Researcher: The site on this tail assembly protein, from an unclassified Caudoviricetes virus, is largely hydrophobic helix surface with charged edges. How can a helical minibinder cover it without burying a charge or crowding the fit?

The target is: MATYSLSDIRDAAAKRYQGLEITNGDDKFIFQNLLQLPATQRREADKILNSADDAADTDSQIELVKNLLKAVEKNGRGQELLDLLEDSPANLMEVFHAWMEATQPGEA

The starting binder is: MLTKKEVKEKVEAIKKEAKEKEGANPEDIYKLIKRVMELEEQVDDPEIAMTLIFGILQIMKYILKGLQ

Co-folded model of the target and the binder:
Amino acid sequence: MATYSLSDIRDAAAKRYQGLEITNGDDKFIFQNLLQLPATQRREADKILNSADDAADTDSQIELVKNLLKAVEKNGRGQELLDLLEDSPANLMEVFHAWMEATQPGEA
Amino acid sequence: MLTKKEVKEKVEAIKKEAKEKEGANPEDIYKLIKRVMELEEQVDDPEIAMTLIFGILQIMKYILKGLQ
């Protein structure tokens, strides 16, 4: 028989389904794993992801990436990070890539 | 070295696999995303890189569909 506390279950899930933390001085921006999103943010992310097939041009695609990152940022501060990227698509793509790498599931 | 055409073909195949695995284990969808990221790392053309990133976005929807 195995016994786990509720805290142990939460810690295991958090290690397996990590997000991305970006710092700028004292500011922290946390882009959450899709599997760890609270319901409100998960519904917003789902809405954005389901609209993806309608984005036909680069500007629309960039806008969707921005909107997704904002939807998954833990504290509603995603737009602050996007402003710091100074509308650079290269910086945006690096943040998205880092987010995808950080959210890869740990070993099962 | 992969051409632009080869990259697009590989991404479309991966998107098809993701659709076929819709509703299954979300970790399997993340593995498919990893394959696209590996393609992205081989590409220096920013337009192809953006196409790959957007392909990831299109695959990510299947992660959430597995949650209903």

Modeller: The structures and binding outcomes here are all predictions, with no measured affinities behind them. Each mutant is built on the running best and compared with it.

Researcher: Take binder substitutions E40K and I53A. E40 hydrogen-bonds to target H97, and I53 rests against target M93 and F96.

Modeller: The pair is computed to be favorable and becomes the running best. K40 only grazes target E94 and H97, while A53 keeps F96. Less bulk or less negative charge may help, but the effects cannot be separated.

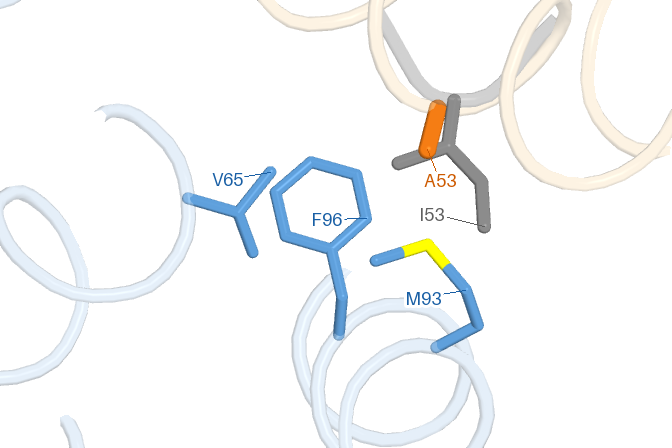
I53A near target V65, M93 and F96, with the old side chain gray, the new one orange and target residues blue. Dashes in these pictures mark polar contacts in a single prediction; some don't hold up in repeat predictions, and the text doesn't count them.

Researcher: What about L57I, I63R and Q68R? L57 meets target L64, V65, L68 and F96, I63 meets L34 and L35, and Q68 has no steady partner.

Modeller: The predicted effect is strongly negative. R68 gains a salt bridge to target D46, but I57 loses L68, and R63 puts a charge against the leucines, which is probably costly.

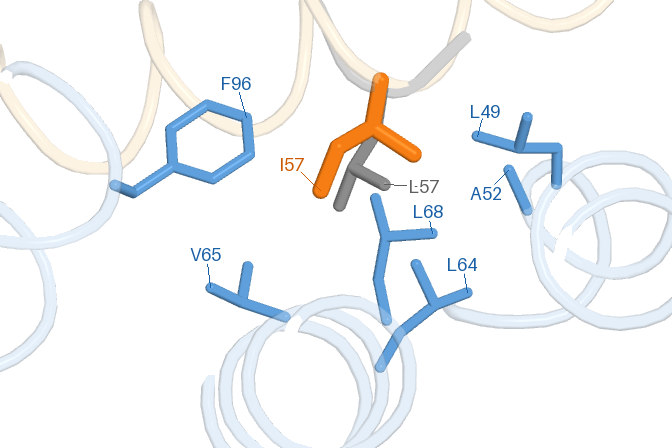
L57I with target L64, V65, L68 and F96.

Researcher: And Q42Y, M50F and F54V? Q42 is off the interface, M50 touches target Q61, I62 and M93, and F54 touches A52, A55 and Q61.

Modeller: These are predicted to be beneficial, and all carry forward. F50 additionally reaches target V65, P89 and L92, V54 meets Q61 and L64, and Y42 stays clear. The ring plausibly fills that hydrophobic pocket better.

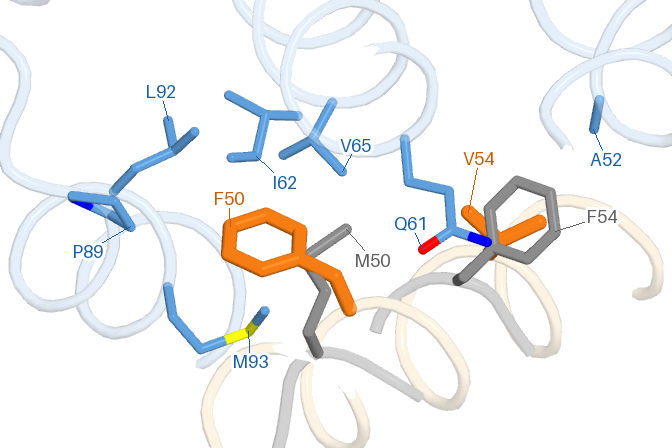
M50F and F54V with target Q61, V65, P89 and L92.

Researcher: T51 brushes target Q61, and V54 sits against Q61 and L64. What do T51I and V54A do?

Modeller: They are computed to be unfavorable. I51 has no steady contact, and A54 loses target L64, so alanine may be too small here.

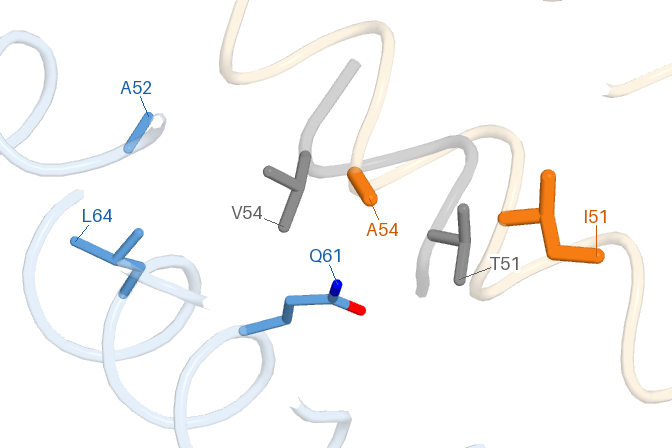
V54A and T51I with target A52, Q61 and L64.

Researcher: How about E47D, K61A and L64A? E47 grazes target T58 and Q61, K61 touches L49 and pairs with D53, and binder L64 contacts L34, R42, A45, D46 and L49.

Modeller: The predicted effect is negative. D47 hydrogen-bonds to target T58, but A61 forfeits the salt bridge and A64 keeps only D46. Those losses likely outweigh the new bond.

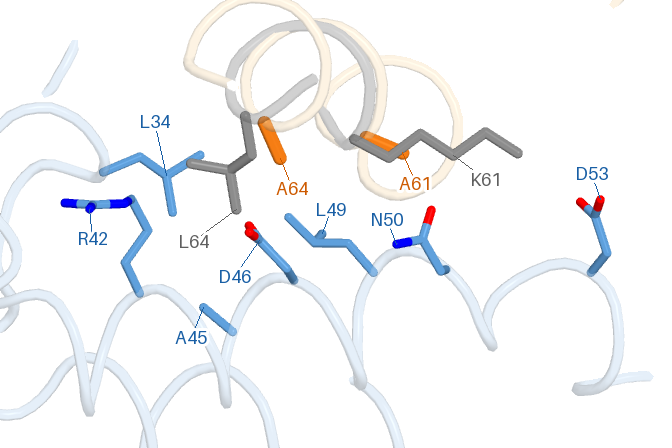
L64A and K61A with target R42, D46, L49 and D53.

Researcher: Consider A49P and L67G. A49 lightly touches target M93, and L67 leans on L35.

Modeller: This mutant is predicted to be highly deleterious. Neither new residue holds a target contact, and both proline and glycine can destabilize a helix, which may compound the loss.

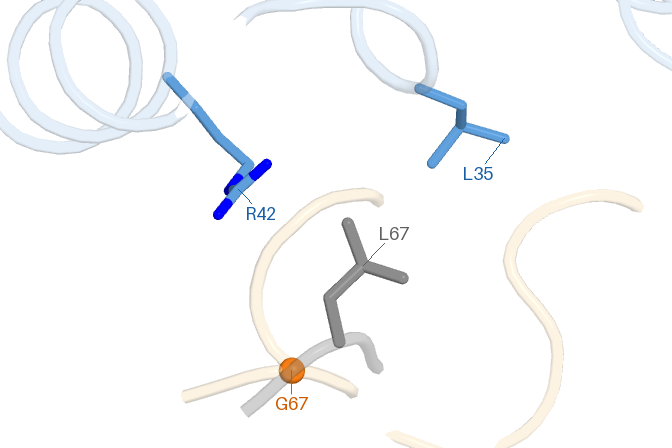
L67G with target L35 and R42.

Researcher: What of Y30E, K34Y and E47D? Y30 hydrogen-bonds to target N33 and lies against T103 and P105. K34 skims Q104, and E47 skims T58 and Q61.

Modeller: Together they are computed to be very unfavorable. Y34 meets target Q104 and G106, and D47 bonds to T58, but E30 loses the N33 bond and hardly reaches the loops. Removing that ring is a likely cause.

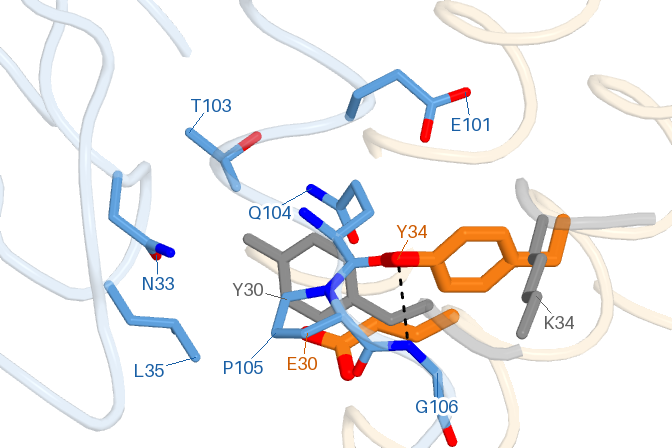
Y30E and K34Y with target N33, Q104 and P105.

Researcher: And I33L with M60I? I33 grazes target M100 and Q104, while M60 nestles among L34, L49, L68, W99 and M100.

Modeller: The predicted effect is sharply negative. L33 still grazes target M100, but I60 loses L68 and W99. A shorter, branched side chain probably cannot reach as deep as methionine.

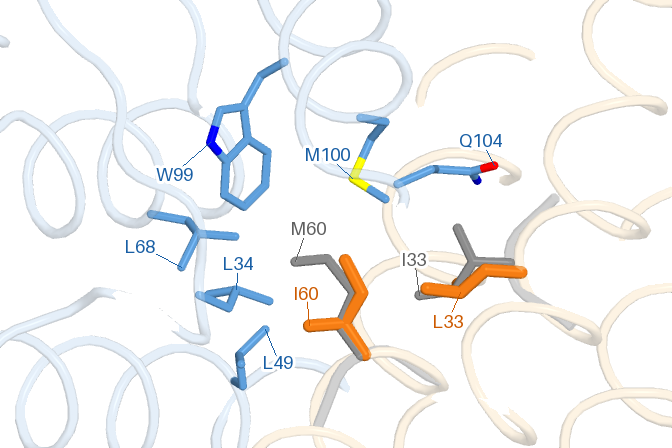
M60I and I33L with target L68, W99 and M100.

Researcher: T51 and K65 only brush target Q61 and N50, respectively. How do T51Y and K65H fare?

Modeller: They are predicted to be strongly deleterious. H65 hydrogen-bonds to target N50, Y51 finds no partner, and binder F50 loses target V65. The contacts don't explain so large a drop.

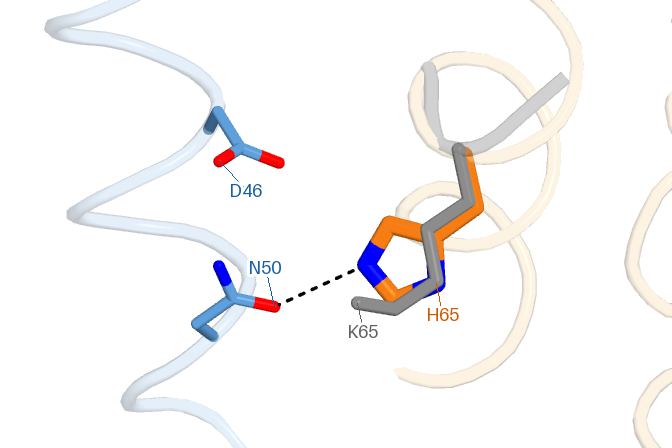
K65H with target D46 and N50.

Researcher: What about A49L and F50M? A49 skims target M93, and F50 occupies the pocket of Q61, I62, V65, P89, L92 and M93.

Modeller: The pair is computed to be very unfavorable. L49 has no steady contact, and M50 gives up target V65, P89 and L92, supporting the idea that this pocket prefers a ring.

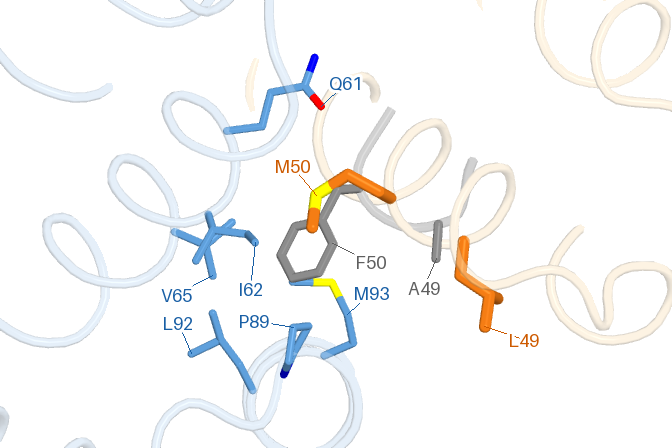
F50M and A49L with target V65, P89, L92 and M93.

Researcher: Take M37S, A53E and I56T. M37 contacts target M100 and E101, A53 contacts M93 and F96, and I56 contacts F96 and M100.

Modeller: The predicted effect is large and negative. E53 hydrogen-bonds to target H97, but S37 loses contact and T56 scarcely reaches its partners. Polar groups probably cover this hydrophobic stretch poorly.

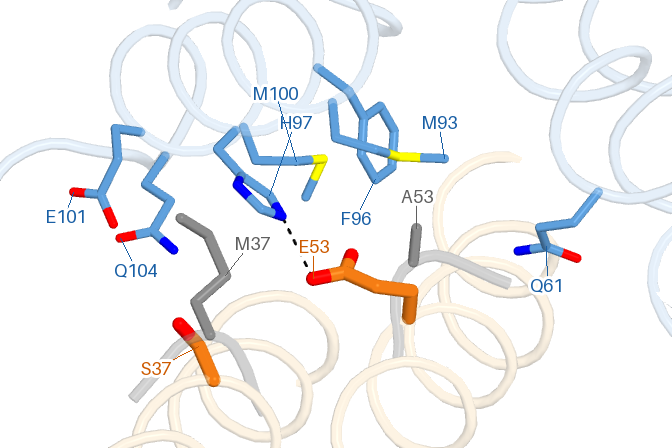
A53E and M37S with target M93, F96, H97 and M100.

Researcher: And L57E with L64F? L57 lies among target L49, L64, L68 and F96, and binder L64 spans L34, R42, A45, D46 and L49.

Modeller: This mutant is predicted to be deleterious, although both positions keep their partners. Burying the E57 carboxylate is a likely penalty, though F64 may contribute.

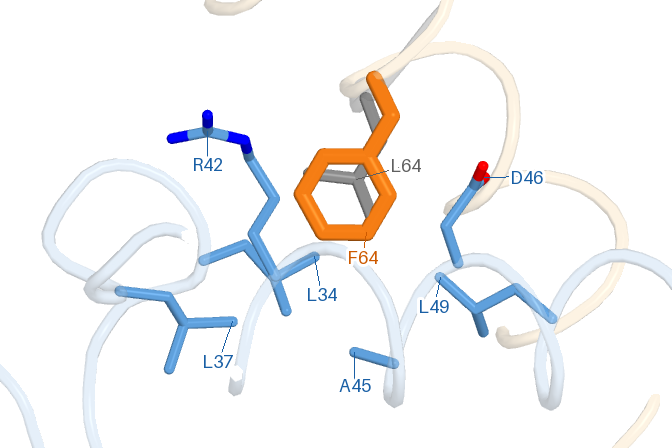
L64F with target L34, R42, D46 and L49.

Researcher: What happens with E47P and F50L? E47 grazes target T58 and Q61, and F50 fills the pocket between I62 and L92.

Modeller: They are computed to be unfavorable. P47 loses contact, and L50 gains target T58 but misses V65, P89 and L92. Like methionine, leucine seems to underfill the pocket.

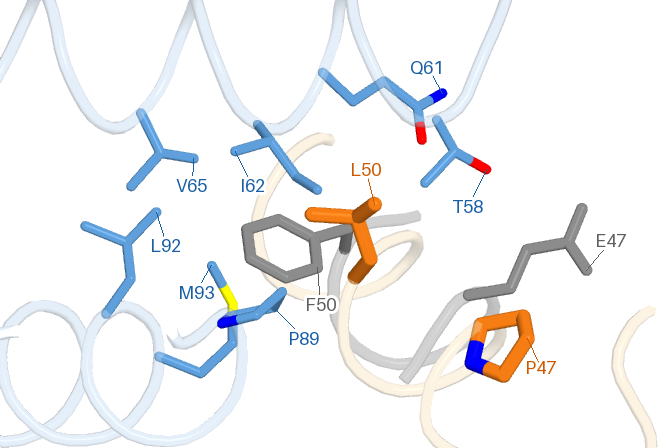
F50L and E47P with target T58, V65, P89 and L92.

Researcher: How about E27R, E47R and T51P? E27 forms a salt bridge with target R16 and touches P105, while E47 and T51 both brush Q61.

Modeller: The predicted effect is strongly negative. R27 trades target R16 for E107 and a backbone bond to G106, R47 loses contact, and P51 meets Q61. The charge reversals or a proline-strained helix could be responsible.

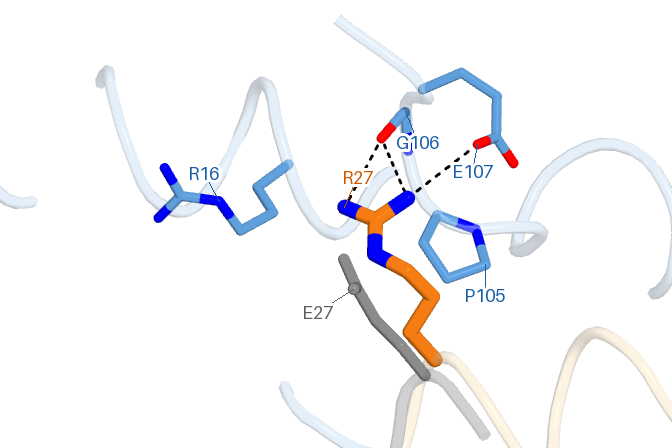
E27R with target R16, P105, G106 and E107.

Researcher: And A53L with M60I? A53 touches target M93 and F96, and M60 reaches in to L68 and W99.

Modeller: The pair is predicted to be deleterious. L53 adds target V65, and I60 adds F96 but again loses L68 and W99. That repeated loss suggests methionine fits better, though neither mutant isolates it.

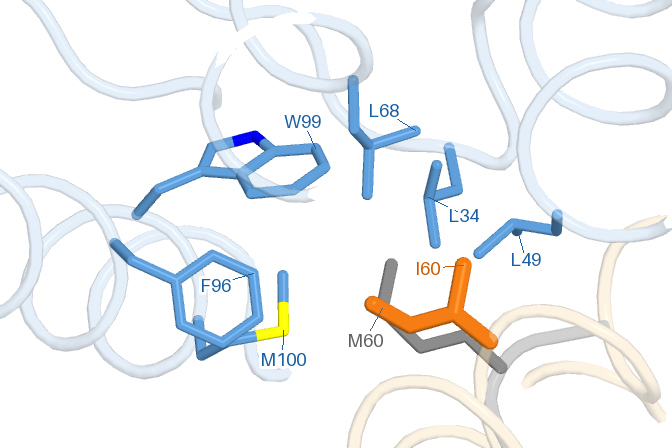
M60I with target L68, F96 and W99.

Researcher: What of V54Y and L57F? V54 meets target Q61 and L64, and L57 meets L49, L64, L68 and F96.

Modeller: They are computed to be unfavorable. Both rings reach target A52 and V65, with Y54 bonding to the A52 backbone, but binder F50 loses V65 and P89. The added bulk may displace it.

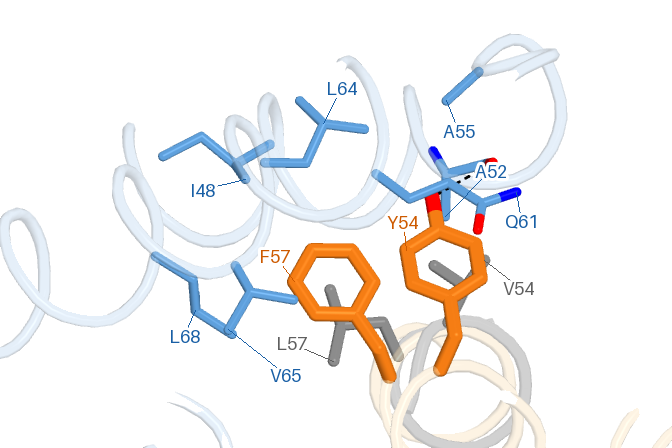
L57F and V54Y with target A52, Q61, L64 and V65.

Researcher: Consider P46E and F50Y. P46 has no steady target contact, while F50 sits in the pocket lined by target V65, P89 and L92.

Modeller: The predicted effect is positive, making this the running best. E46 touches target P89, and Y50 keeps the ring's contacts while hydrogen-bonding to the P89 backbone. The hydroxyl may anchor the ring, though either substitution could contribute.

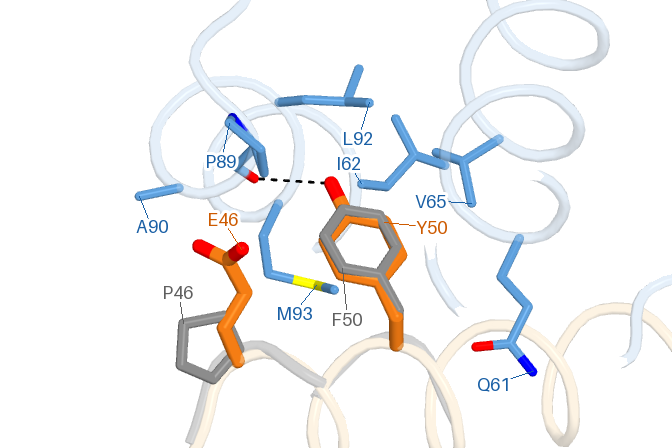
F50Y and P46E with target V65, P89, L92 and M93.

Researcher: Which design is best overall?

Modeller: That one, carrying E40K, Q42Y, P46E, M50Y, I53A and F54V. It is predicted to be far better than the start, with a confidently modelled interface.

Its sequence is: MLTKKEVKEKVEAIKKEAKEKEGANPEDIYKLIKRVMELKEYVDDEEIAYTLAVGILQIMKYILKGLQ

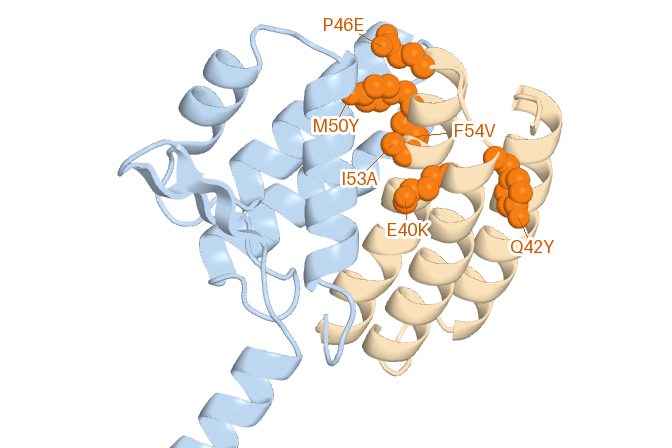
The final complex, with the target pale blue, the binder pale orange and side chains that differ from the start as orange spheres.

Researcher: So what does this target want from a binder?

Modeller: Most substitutions came in groups, so single-position preferences are inferences. The predictions favor an aromatic ring at binder position 50, with tyrosine able to bond to the target P89 backbone. Nearby they favor compact A53 and V54, leucine at 57, and a long, flexible M60 reaching target L68 and W99. Binder M37, I56, I63, L64 and L67 extend the hydrophobic cover, while E27 pairs with target R16 and Y30 bonds to N33.

They disfavor charges against the hydrophobic surface, trimming the large anchoring side chains, added bulk at 54 and 57 together, and proline or glycine within the binding helix. A new polar contact at the edge is not expected to repay lost packing in the center.